# Nanobody mutations at a helical surface of famh-136

The nanobody covers a helical surface of famh-136, a FAM161 homolog from Rhabditida, where methionines, aliphatic side chains and a tyrosine lie among polar residues. All structures and effects reported here come from computation rather than measurement.

Target sequence: MSNSTMEATQMKVKLAVDEMIDDLDKTYLRDMQKSMFQCSARCCDNKKTTRDAVENCVESCNDGMKKAQGYLEKELGGLQDQLSRCAMTCYDKLVQQFGPDVNKYSESQKLSFNEKLDSCVSVCADDHIKLIPAIKKRFAKNT

Starting nanobody: EVQLVESGGGVVQPGGSLRLSCVASRITVSRNIMAWYRQTPGNQRDWLATIYPGGSTEYADSVKGRFTVSRDNAKNTVYLQMNSLRPEDTALYYCRDKFGFYWGQGTLVTVSS

Structure prediction before any mutation:
Amino acid sequence: MSNSTMEATQMKVKLAVDEMIDDLDKTYLRDMQKSMFQCSARCCDNKKTTRDAVENCVESCNDGMKKAQGYLEKELGGLQDQLSRCAMTCYDKLVQQFGPDVNKYSESQKLSFNEKLDSCVSVCADDHIKLIPAIKKRFAKNT
Amino acid sequence: EVQLVESGGGVVQPGGSLRLSCVASRITVSRNIMAWYRQTPGNQRDWLATIYPGGSTEYADSVKGRFTVSRDNAKNTVYLQMNSLRPEDTALYYCRDKFGFYWGQGTLVTVSS
């Protein structure tokens, strides 16, 4: 399992995405988190307001962070969807070449099929990693 | 947005059965290669079973004959029927499309007397 080319490809994408998230955290999200906590602390200053008013105040302090996290989740979901479609295209093309009944492949055919699939999906992964700078720019613009 | 939610785990005695569910929200399970995996503490995730768009299935030797993968296209759900459970089947179980790169929370199966 740990030596699978497909698993290595999946790890490559995950590591690239995690690096992007860490960068967005250090550049944008951590300051937003600090501001959110400062805002929430101020909600607690006036002891003449009701408990419900304080809870609503605190909830409103969270809106900016919620929007930013929601936007990032949307971008990551889109990236995963695009990669999956690319990988499925790889699979479909190989089924056309090797035949539609995957269960009838010889051992030699299975090895060749999987090698070609892994190679094609690796290209998909590389192409999608190249989208990360654009995702970071859109995040900055929309937060 | 969470794409895949696993459920149906629990505590069961050796020899017992459980059915796990994997509900997809973004991808169409009938158009993708869907797979089940499991992980024990300190180990890498092990592949268990695959269901292909055409409905054919594939199993790891360790579960062949005991586990059955299936799907319900109307509910956009993949299932793993686990029979004749053994203590070594105790693990977190995950569902994912074969080409995905993030894991969900998984569903815990504990097989013990």
């Amino acid at each position: 399992m740990s030596n699978s080319t497909m698993e290595a490809t999946q790890m490559k994408v995950k590591l690239a995405v995690d690096e992007m998230i860490d960068d967005l955290d250090k550049t944008y999200l951590r300051d937003m988190q600090k501001s959110m906590f400062q805002c929430s602390a101020r909600c607690c200053d006036n002891k003449k307001t009701t408990r419900d008013a304080v809870e609503n105040c605190v909830e409103s302090c969270n809106d900016g962070m919620k929007k930013a996290q929601g936007y990032l989740e949307k971008e990551l979901g889109g990236l995963q969807d695009q990669l999956s479609r690319c990988a499925m295209t790889c699979y479909d093309k190989l089924v056309q070449q090797f035949g539609p009944d995957v269960n009838k492949y010889s051992e030699s055919q299975k090895l060749s099929f999987n090698e070609k699939l892994d190679s094609c999906v690796s290209v998909c992964a590389d192409d999608h990693i190249k989208l990360i700078p654009a995702i970071k720019k859109r995040f900055a613009k929309n937060t | 947005e969470v794409q895949l939610v696993e459920s149906g785990g629990g505590v069961v005695q050796p020899g017992g059965s459980l059915r796990l569910s994997c509900v997809a929200s973004r991808i169409t399970v009938s158009r993708n290669i869907m797979a089940w995996y499991r992980q024990t503490p300190g180990n890498q995730r092990d592949w268990l079973a695959t269901i292909y768009p055409g409905g054919s299935t594939e199993y790891a030797d360790s579960v062949k004959g005991r586990f059955t993968v299936s799907r319900d296209n109307a509910k956009n759900t993949v299932y793993l029927q686990m029979n004749s459970l053994r203590p070594e089947d105790t693990a977190l179980y995950y569902c994912r499309d074969k080409f995905g790169f993030y894991w969900g929370q998984g569903t815990l199966v504990t097989v013990s007397s």

Numbering is sequential along each chain, and residues belong to the binder unless marked as the target's. Initially, Ile33 in CDR1 and Tyr52 in CDR2 rest against target Tyr91, while CDR3 reaches target Met6, Gln10 and the helix around Ser84.

## The three binding loops

The variant with Gly54 to His in CDR2, plus Arg96 to Gly and Lys98 to Arg in CDR3, is predicted to bind the target better than the start. His54 reaches target Val102, where glycine made no lasting contact. Arg98 keeps the backbone hydrogen bond to target Gln10 and adds packing against target Met6, while Gly96 gives up a hydrogen bond to target Gln10. The added packing may outweigh that loss, although the binder also shifts and no mutation is isolated. This variant becomes the running best.

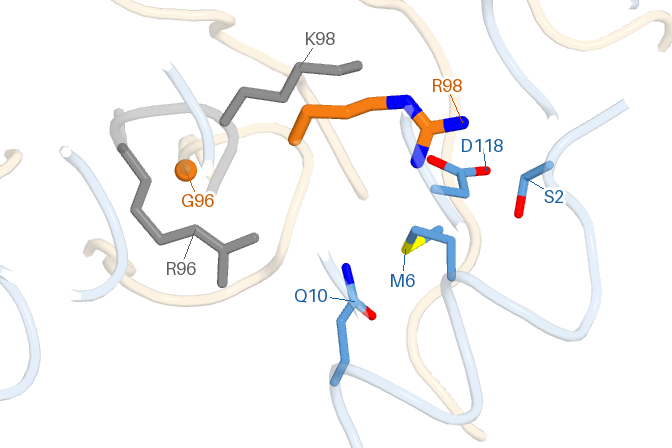
Lys98 to Arg and Arg96 to Gly near target Met6, Gln10 and Asp118, with old side chains gray, new ones orange and target residues blue. Only one of the repeated predictions is pictured each time, with dashes for its possible hydrogen bonds; the description keeps to bonds found in a majority of the models.

The variant combining Ile33 to Met and, in CDR3, Phe101 to Pro is expected to lose affinity. Met33 trades target Tyr91 for Ala87 and Leu117 as the binder moves. Phe101 lies against target Leu83, Ser84 and Val121, whereas proline meets target Gly77, Gln80 and Asp81 and loses the backbone hydrogen bond to target Gln80. Losing that nonpolar packing is a plausible cause. Neither mutation is kept.

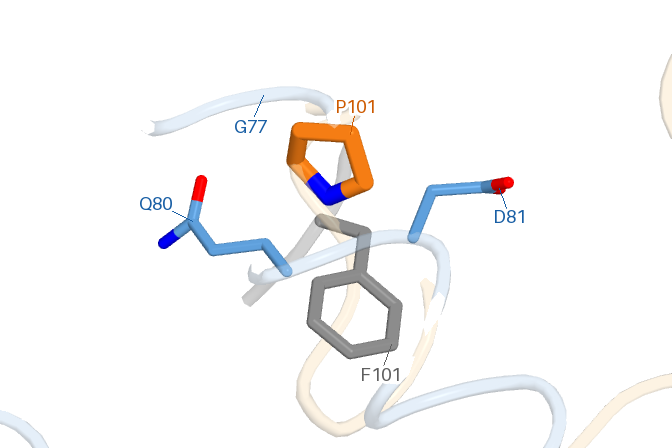
Phe101 to Pro near target Gly77, Gln80 and Asp81, with the old binder superimposed on the new pose.

For Ile33 to Tyr, Tyr52 to Ile and Pro53 to Ala, the prediction is a large loss in affinity. All three original residues touch target Tyr91, and Tyr52 also hydrogen-bonds to target Asn114. The variant cannot be placed reliably, so its contacts are unknown. Reshaping this whole cluster may spoil the fit, and the variant is dropped.

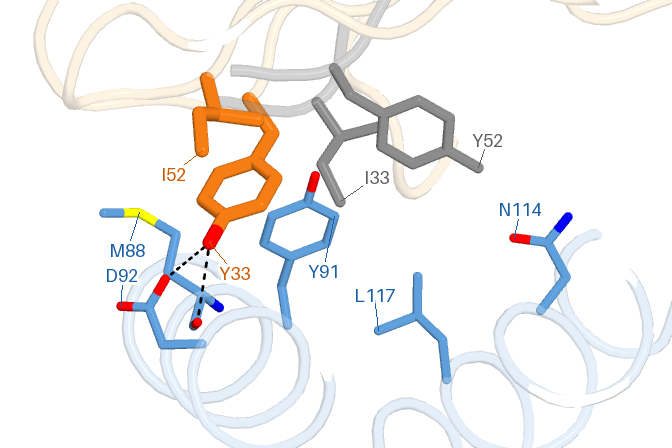
Ile33 to Tyr and Tyr52 to Ile near target Met88, Tyr91, Asn114 and Leu117.

## The margins of the interface

Asn32 to Leu in CDR1 with Gly100 to Pro in CDR3 leaves the binder binding far less tightly in the model, and both are discarded. Asn32 only grazes target Ser84 and Met88, as Gly100 does target Gln10. No dependable placement emerges, and such light contacts explain little. Proline may restrict a backbone that needs glycine's freedom.

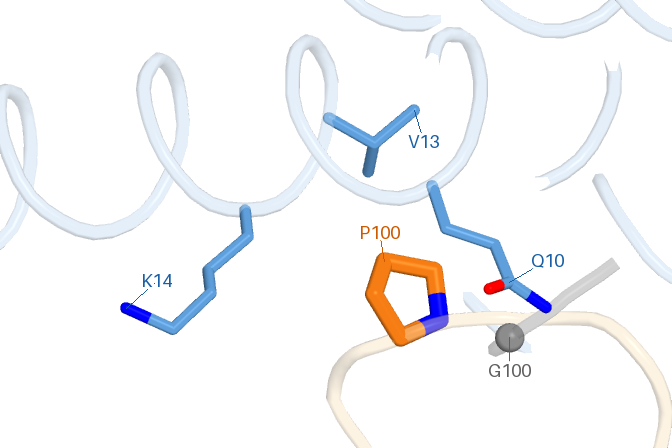
Gly100 to Pro near target Gln10, Val13 and Lys14.

With Arg31 to Ile and Asn32 to Leu in CDR1 and Tyr102 to Asn in CDR3, predicted binding gets much worse. Arg31 only brushes target Met88, but Tyr102 offers target Gln80 and Ser84 a broad ring that asparagine cannot match. The variant's position is uncertain, and Leu32 is again a suspect. The running best stands.

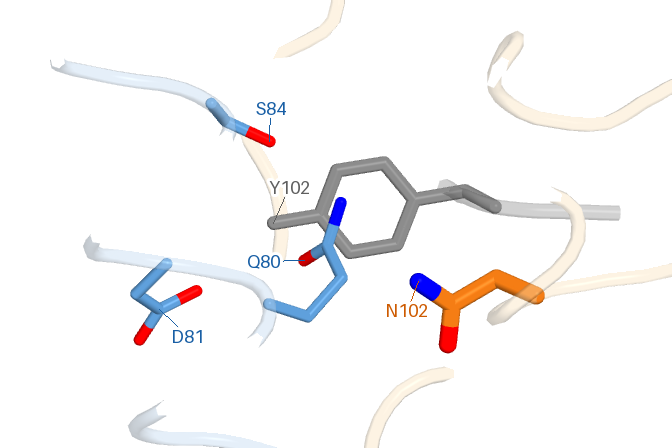
Tyr102 to Asn near target Gln80, Asp81 and Ser84.

The variant with Pro53 to Ile and Gly100 to Ser is predicted to bind much worse and is set aside. Pro53 contacts target Tyr91, but no trustworthy arrangement is found for its replacement. Both mutations alter backbone preferences, so disturbed loop shape is a possible cause.

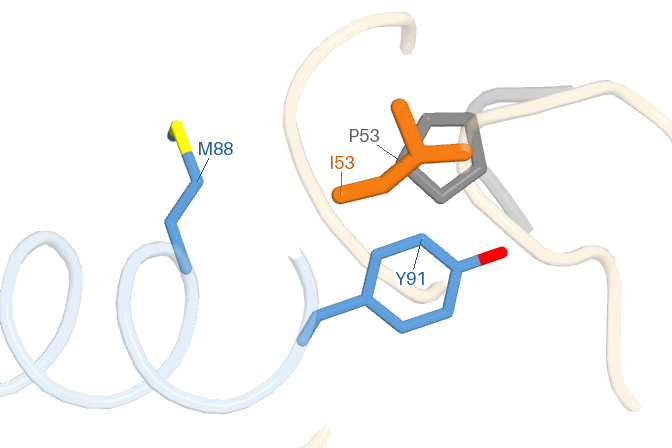
Pro53 to Ile beside target Met88 and Tyr91.

## CDR3 and its neighbors

The variant carrying Asn32 to His, Arg98 to Leu and Phe101 to Tyr is expected to lose much of its affinity. His32 remains peripheral, and Leu98 preserves arginine's contacts with target Met6 and Gln10. Tyr101 keeps only target Gln80, leaving target Leu83, Ser84 and Val121, and Phe99 loses target Ala87 and Leu117 as the binder shifts. The added hydroxyl may suit this nonpolar site poorly. None of the mutations is retained.

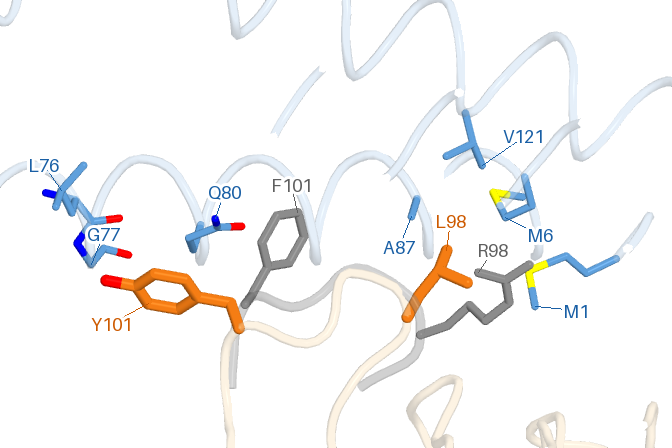
Phe101 to Tyr and Arg98 to Leu near target Met6, Gln80 and Val121, with the old binder superimposed on the new pose.

For Ser56 to Pro in CDR2 with Phe99 to Thr and Tyr102 to Lys in CDR3, the computed result is a steep drop in affinity. Pro56 meets target Val102 more closely than serine does, but His54 loses that contact. Thr99 hydrogen-bonds to target Gln80 and Ser84 and touches target Leu83, replacing phenylalanine's coverage of target Met6, Ala87, Leu117 and Val121. Lys102 scarcely reaches target Gln80. The polar bonds apparently cannot make up for the lost packing, and the variant is rejected.

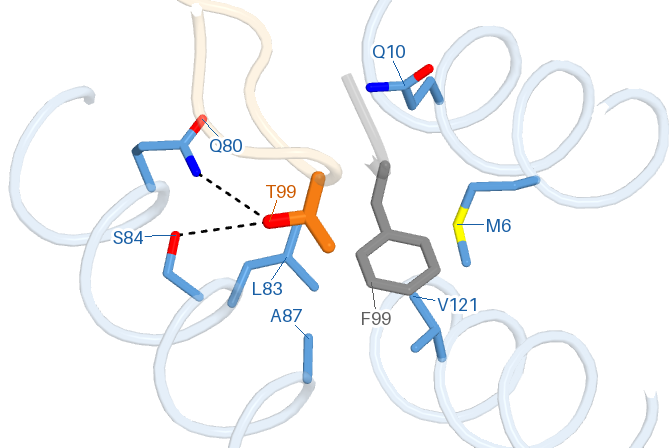
Phe99 to Thr among target Met6, Gln80, Leu83, Ser84 and Val121.

## The target's Tyr91 and Leu83 patches

Pro53 to Phe alone leaves the binder binding more tightly in the model. Proline touches only target Tyr91, whereas the aromatic ring also covers target Ala87 and Met88, which probably buries more nonpolar surface. The binder repositions: Arg31 and Asn32 gain hydrogen bonds to target Ser84 and Gln80, respectively, while Ile33 and His54 lose packing. Phe53 enters the running best.

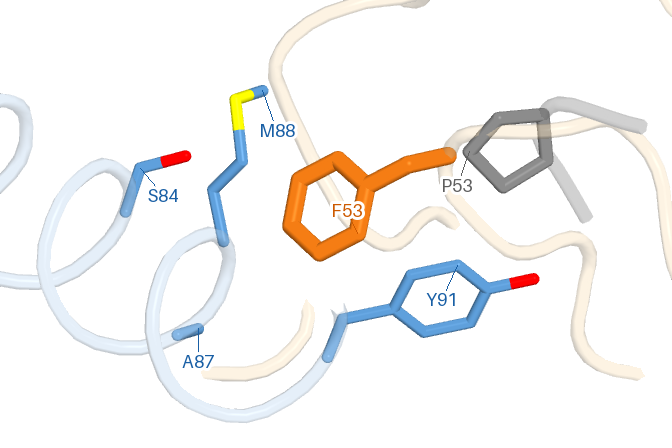
Pro53 to Phe beside target Ala87, Met88 and Tyr91.

With Ser56 to Leu and Phe101 to Glu, predicted binding gets far worse. In the running best, Ser56 hydrogen-bonds to target Tyr91, and Phe101 now sits among target Val13, Val17, Leu79, Gln80 and Leu83. The variant has no reliable placement. It removes a hydroxyl and adds a charge at a largely nonpolar site, and either could contribute. Neither is kept.

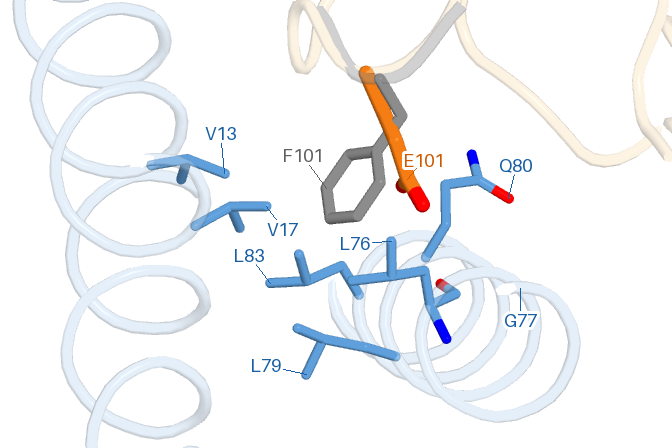
Phe101 to Glu near target Val13, Val17 and Leu83, with the variant superimposed on the earlier design's pose.

Phe101 to Glu by itself is predicted to bind the target far worse and is also dropped. Again the binder cannot be positioned with confidence. This mutation alone suffices for the loss, probably because a carboxylate is costly to bury among valines and leucines and cannot replace the ring's packing.

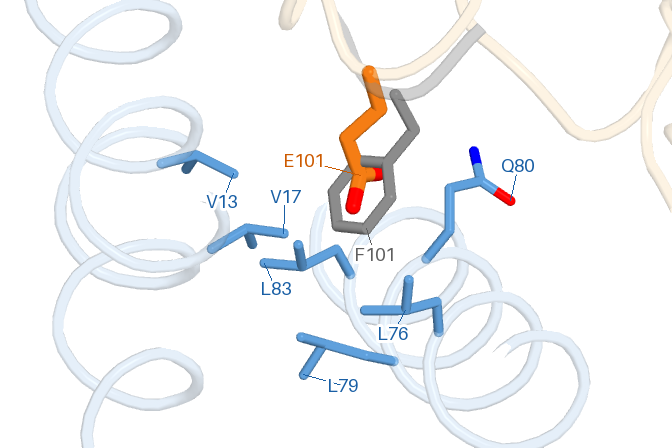
Phe101 to Glu near target Val13, Leu79 and Leu83, with the variant overlaid on the earlier design's pose.

## CDR2 and CDR3 together

The variant with Tyr52 to Leu and Phe99 to Leu is expected to gain affinity and becomes the running best. Leu52 maintains tyrosine's packing on target Tyr91 and Leu117. Leu99 keeps target Leu83 but loses target Thr9, Ala87 and Val121, so the local contacts do not explain the gain. New contacts from Trp47, Glu58 and Arg98 to target Asn3 may help.

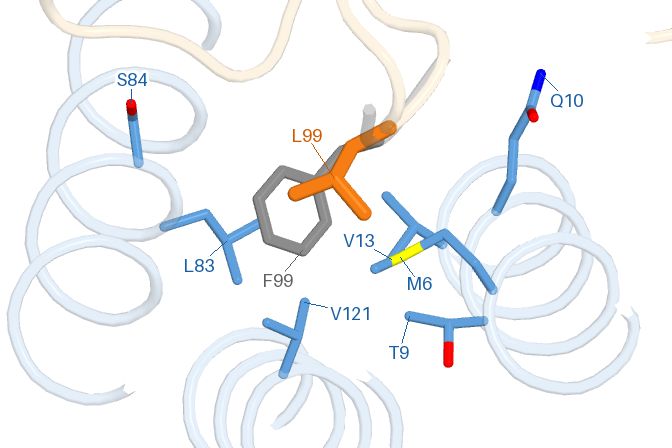
Phe99 to Leu near target Thr9, Leu83 and Val121.

For Phe53 to Lys with Arg98 to Lys, the prediction is a large loss in affinity, and neither is adopted. The complex is too uncertain to give contacts. Lysine at 53 would bring charge to target Ala87, Met88 and Tyr91, while lysine at 98 may not reproduce arginine's hydrogen bonds to target Asn3 and Gln10.

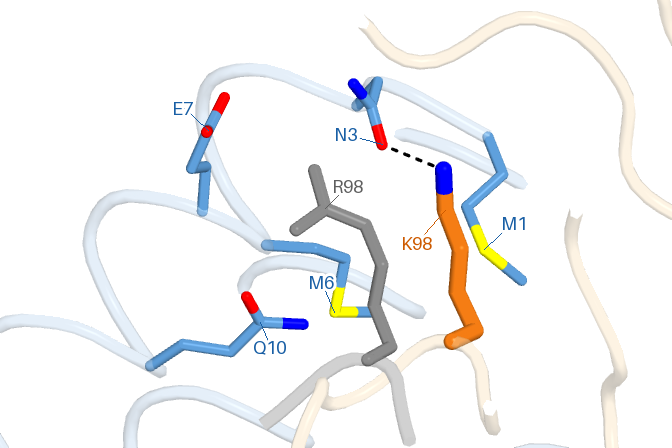
Arg98 to Lys near target Asn3, Met6 and Gln10.

Phe53 to Pro with Leu99 to Tyr leaves the binder binding more tightly in the model, and both carry forward. The restored proline keeps target Met88 and Tyr91 but loses target Ala87. Tyr99 leaves target Leu83 to lie against target Met6, Asp118 and Val121, also hydrogen-bonding to that aspartate. Tyrosine plausibly suits this site by pairing a ring with a hydrogen-bond donor. The binder also shifts, bringing Ile33 onto target Met88 and Leu117, so the gain belongs to the pair.

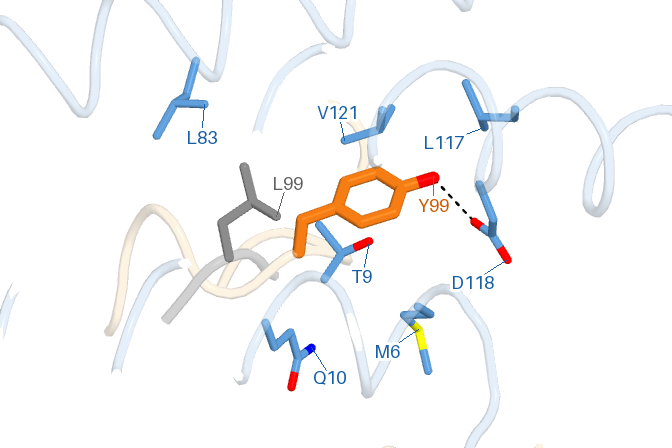
Leu99 to Tyr near target Met6, Asp118 and Val121.

## The CDR1 edge

With Asn32 to Gly, predicted binding stays about where it was. The hydrogen bond to target Ser84 disappears and glycine only skims target Met88, while Ile33 gains target Ala87. That bond appears dispensable or compensated, and the running best keeps Asn32.

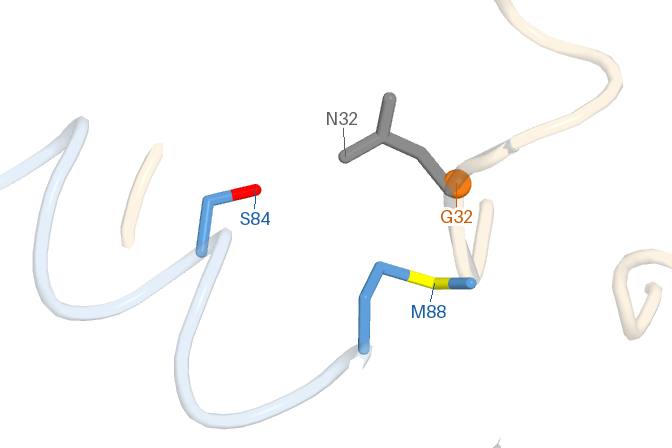
Asn32 to Gly near target Ser84 and Met88.

## What the target favors

The best design overall carries Tyr52 to Leu, Gly54 to His, Arg96 to Gly, Lys98 to Arg and Phe99 to Tyr. It is predicted to bind far better than the start, with a confidently modelled interface.

Final nanobody: EVQLVESGGGVVQPGGSLRLSCVASRITVSRNIMAWYRQTPGNQRDWLATILPHGSTEYADSVKGRFTVSRDNAKNTVYLQMNSLRPEDTALYYCGDRYGFYWGQGTLVTVSS

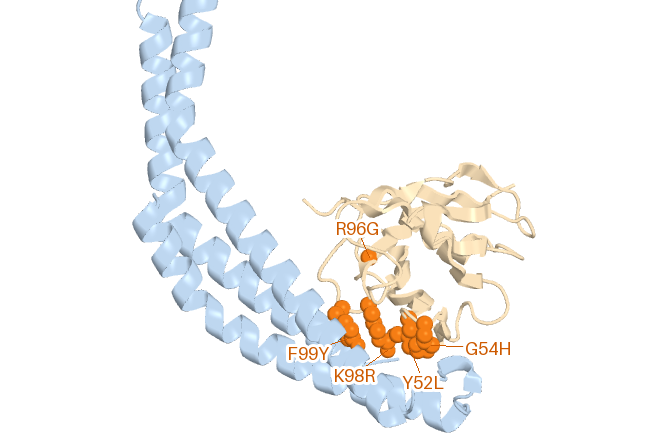
The final complex, with the target pale blue, the binder pale orange and side chains that differ from the start as orange spheres.

The predictions favor nonpolar coverage with polar bonds alongside it. In CDR3, they favor phenylalanine at 101 against target Leu83 and Val121, and tyrosine at 102 over target Gln80 and Ser84. Position 99 suits a sizeable hydrophobic side chain, with Tyr99 in the best design joining Arg98 to engage target Met6 and Asp118. Around target Met88, Tyr91, Val102 and Phe113, the favored set is Ile33, Leu52, Pro53 and His54. Phenylalanine also serves at 53, depending on its partners.

The clearest thing to avoid is glutamate at 101. Proline or tyrosine there, threonine at 99, lysine at 53, bulkier residues at 32 and replacements for Gly100 also appear disfavored, although each is tested only alongside other mutations.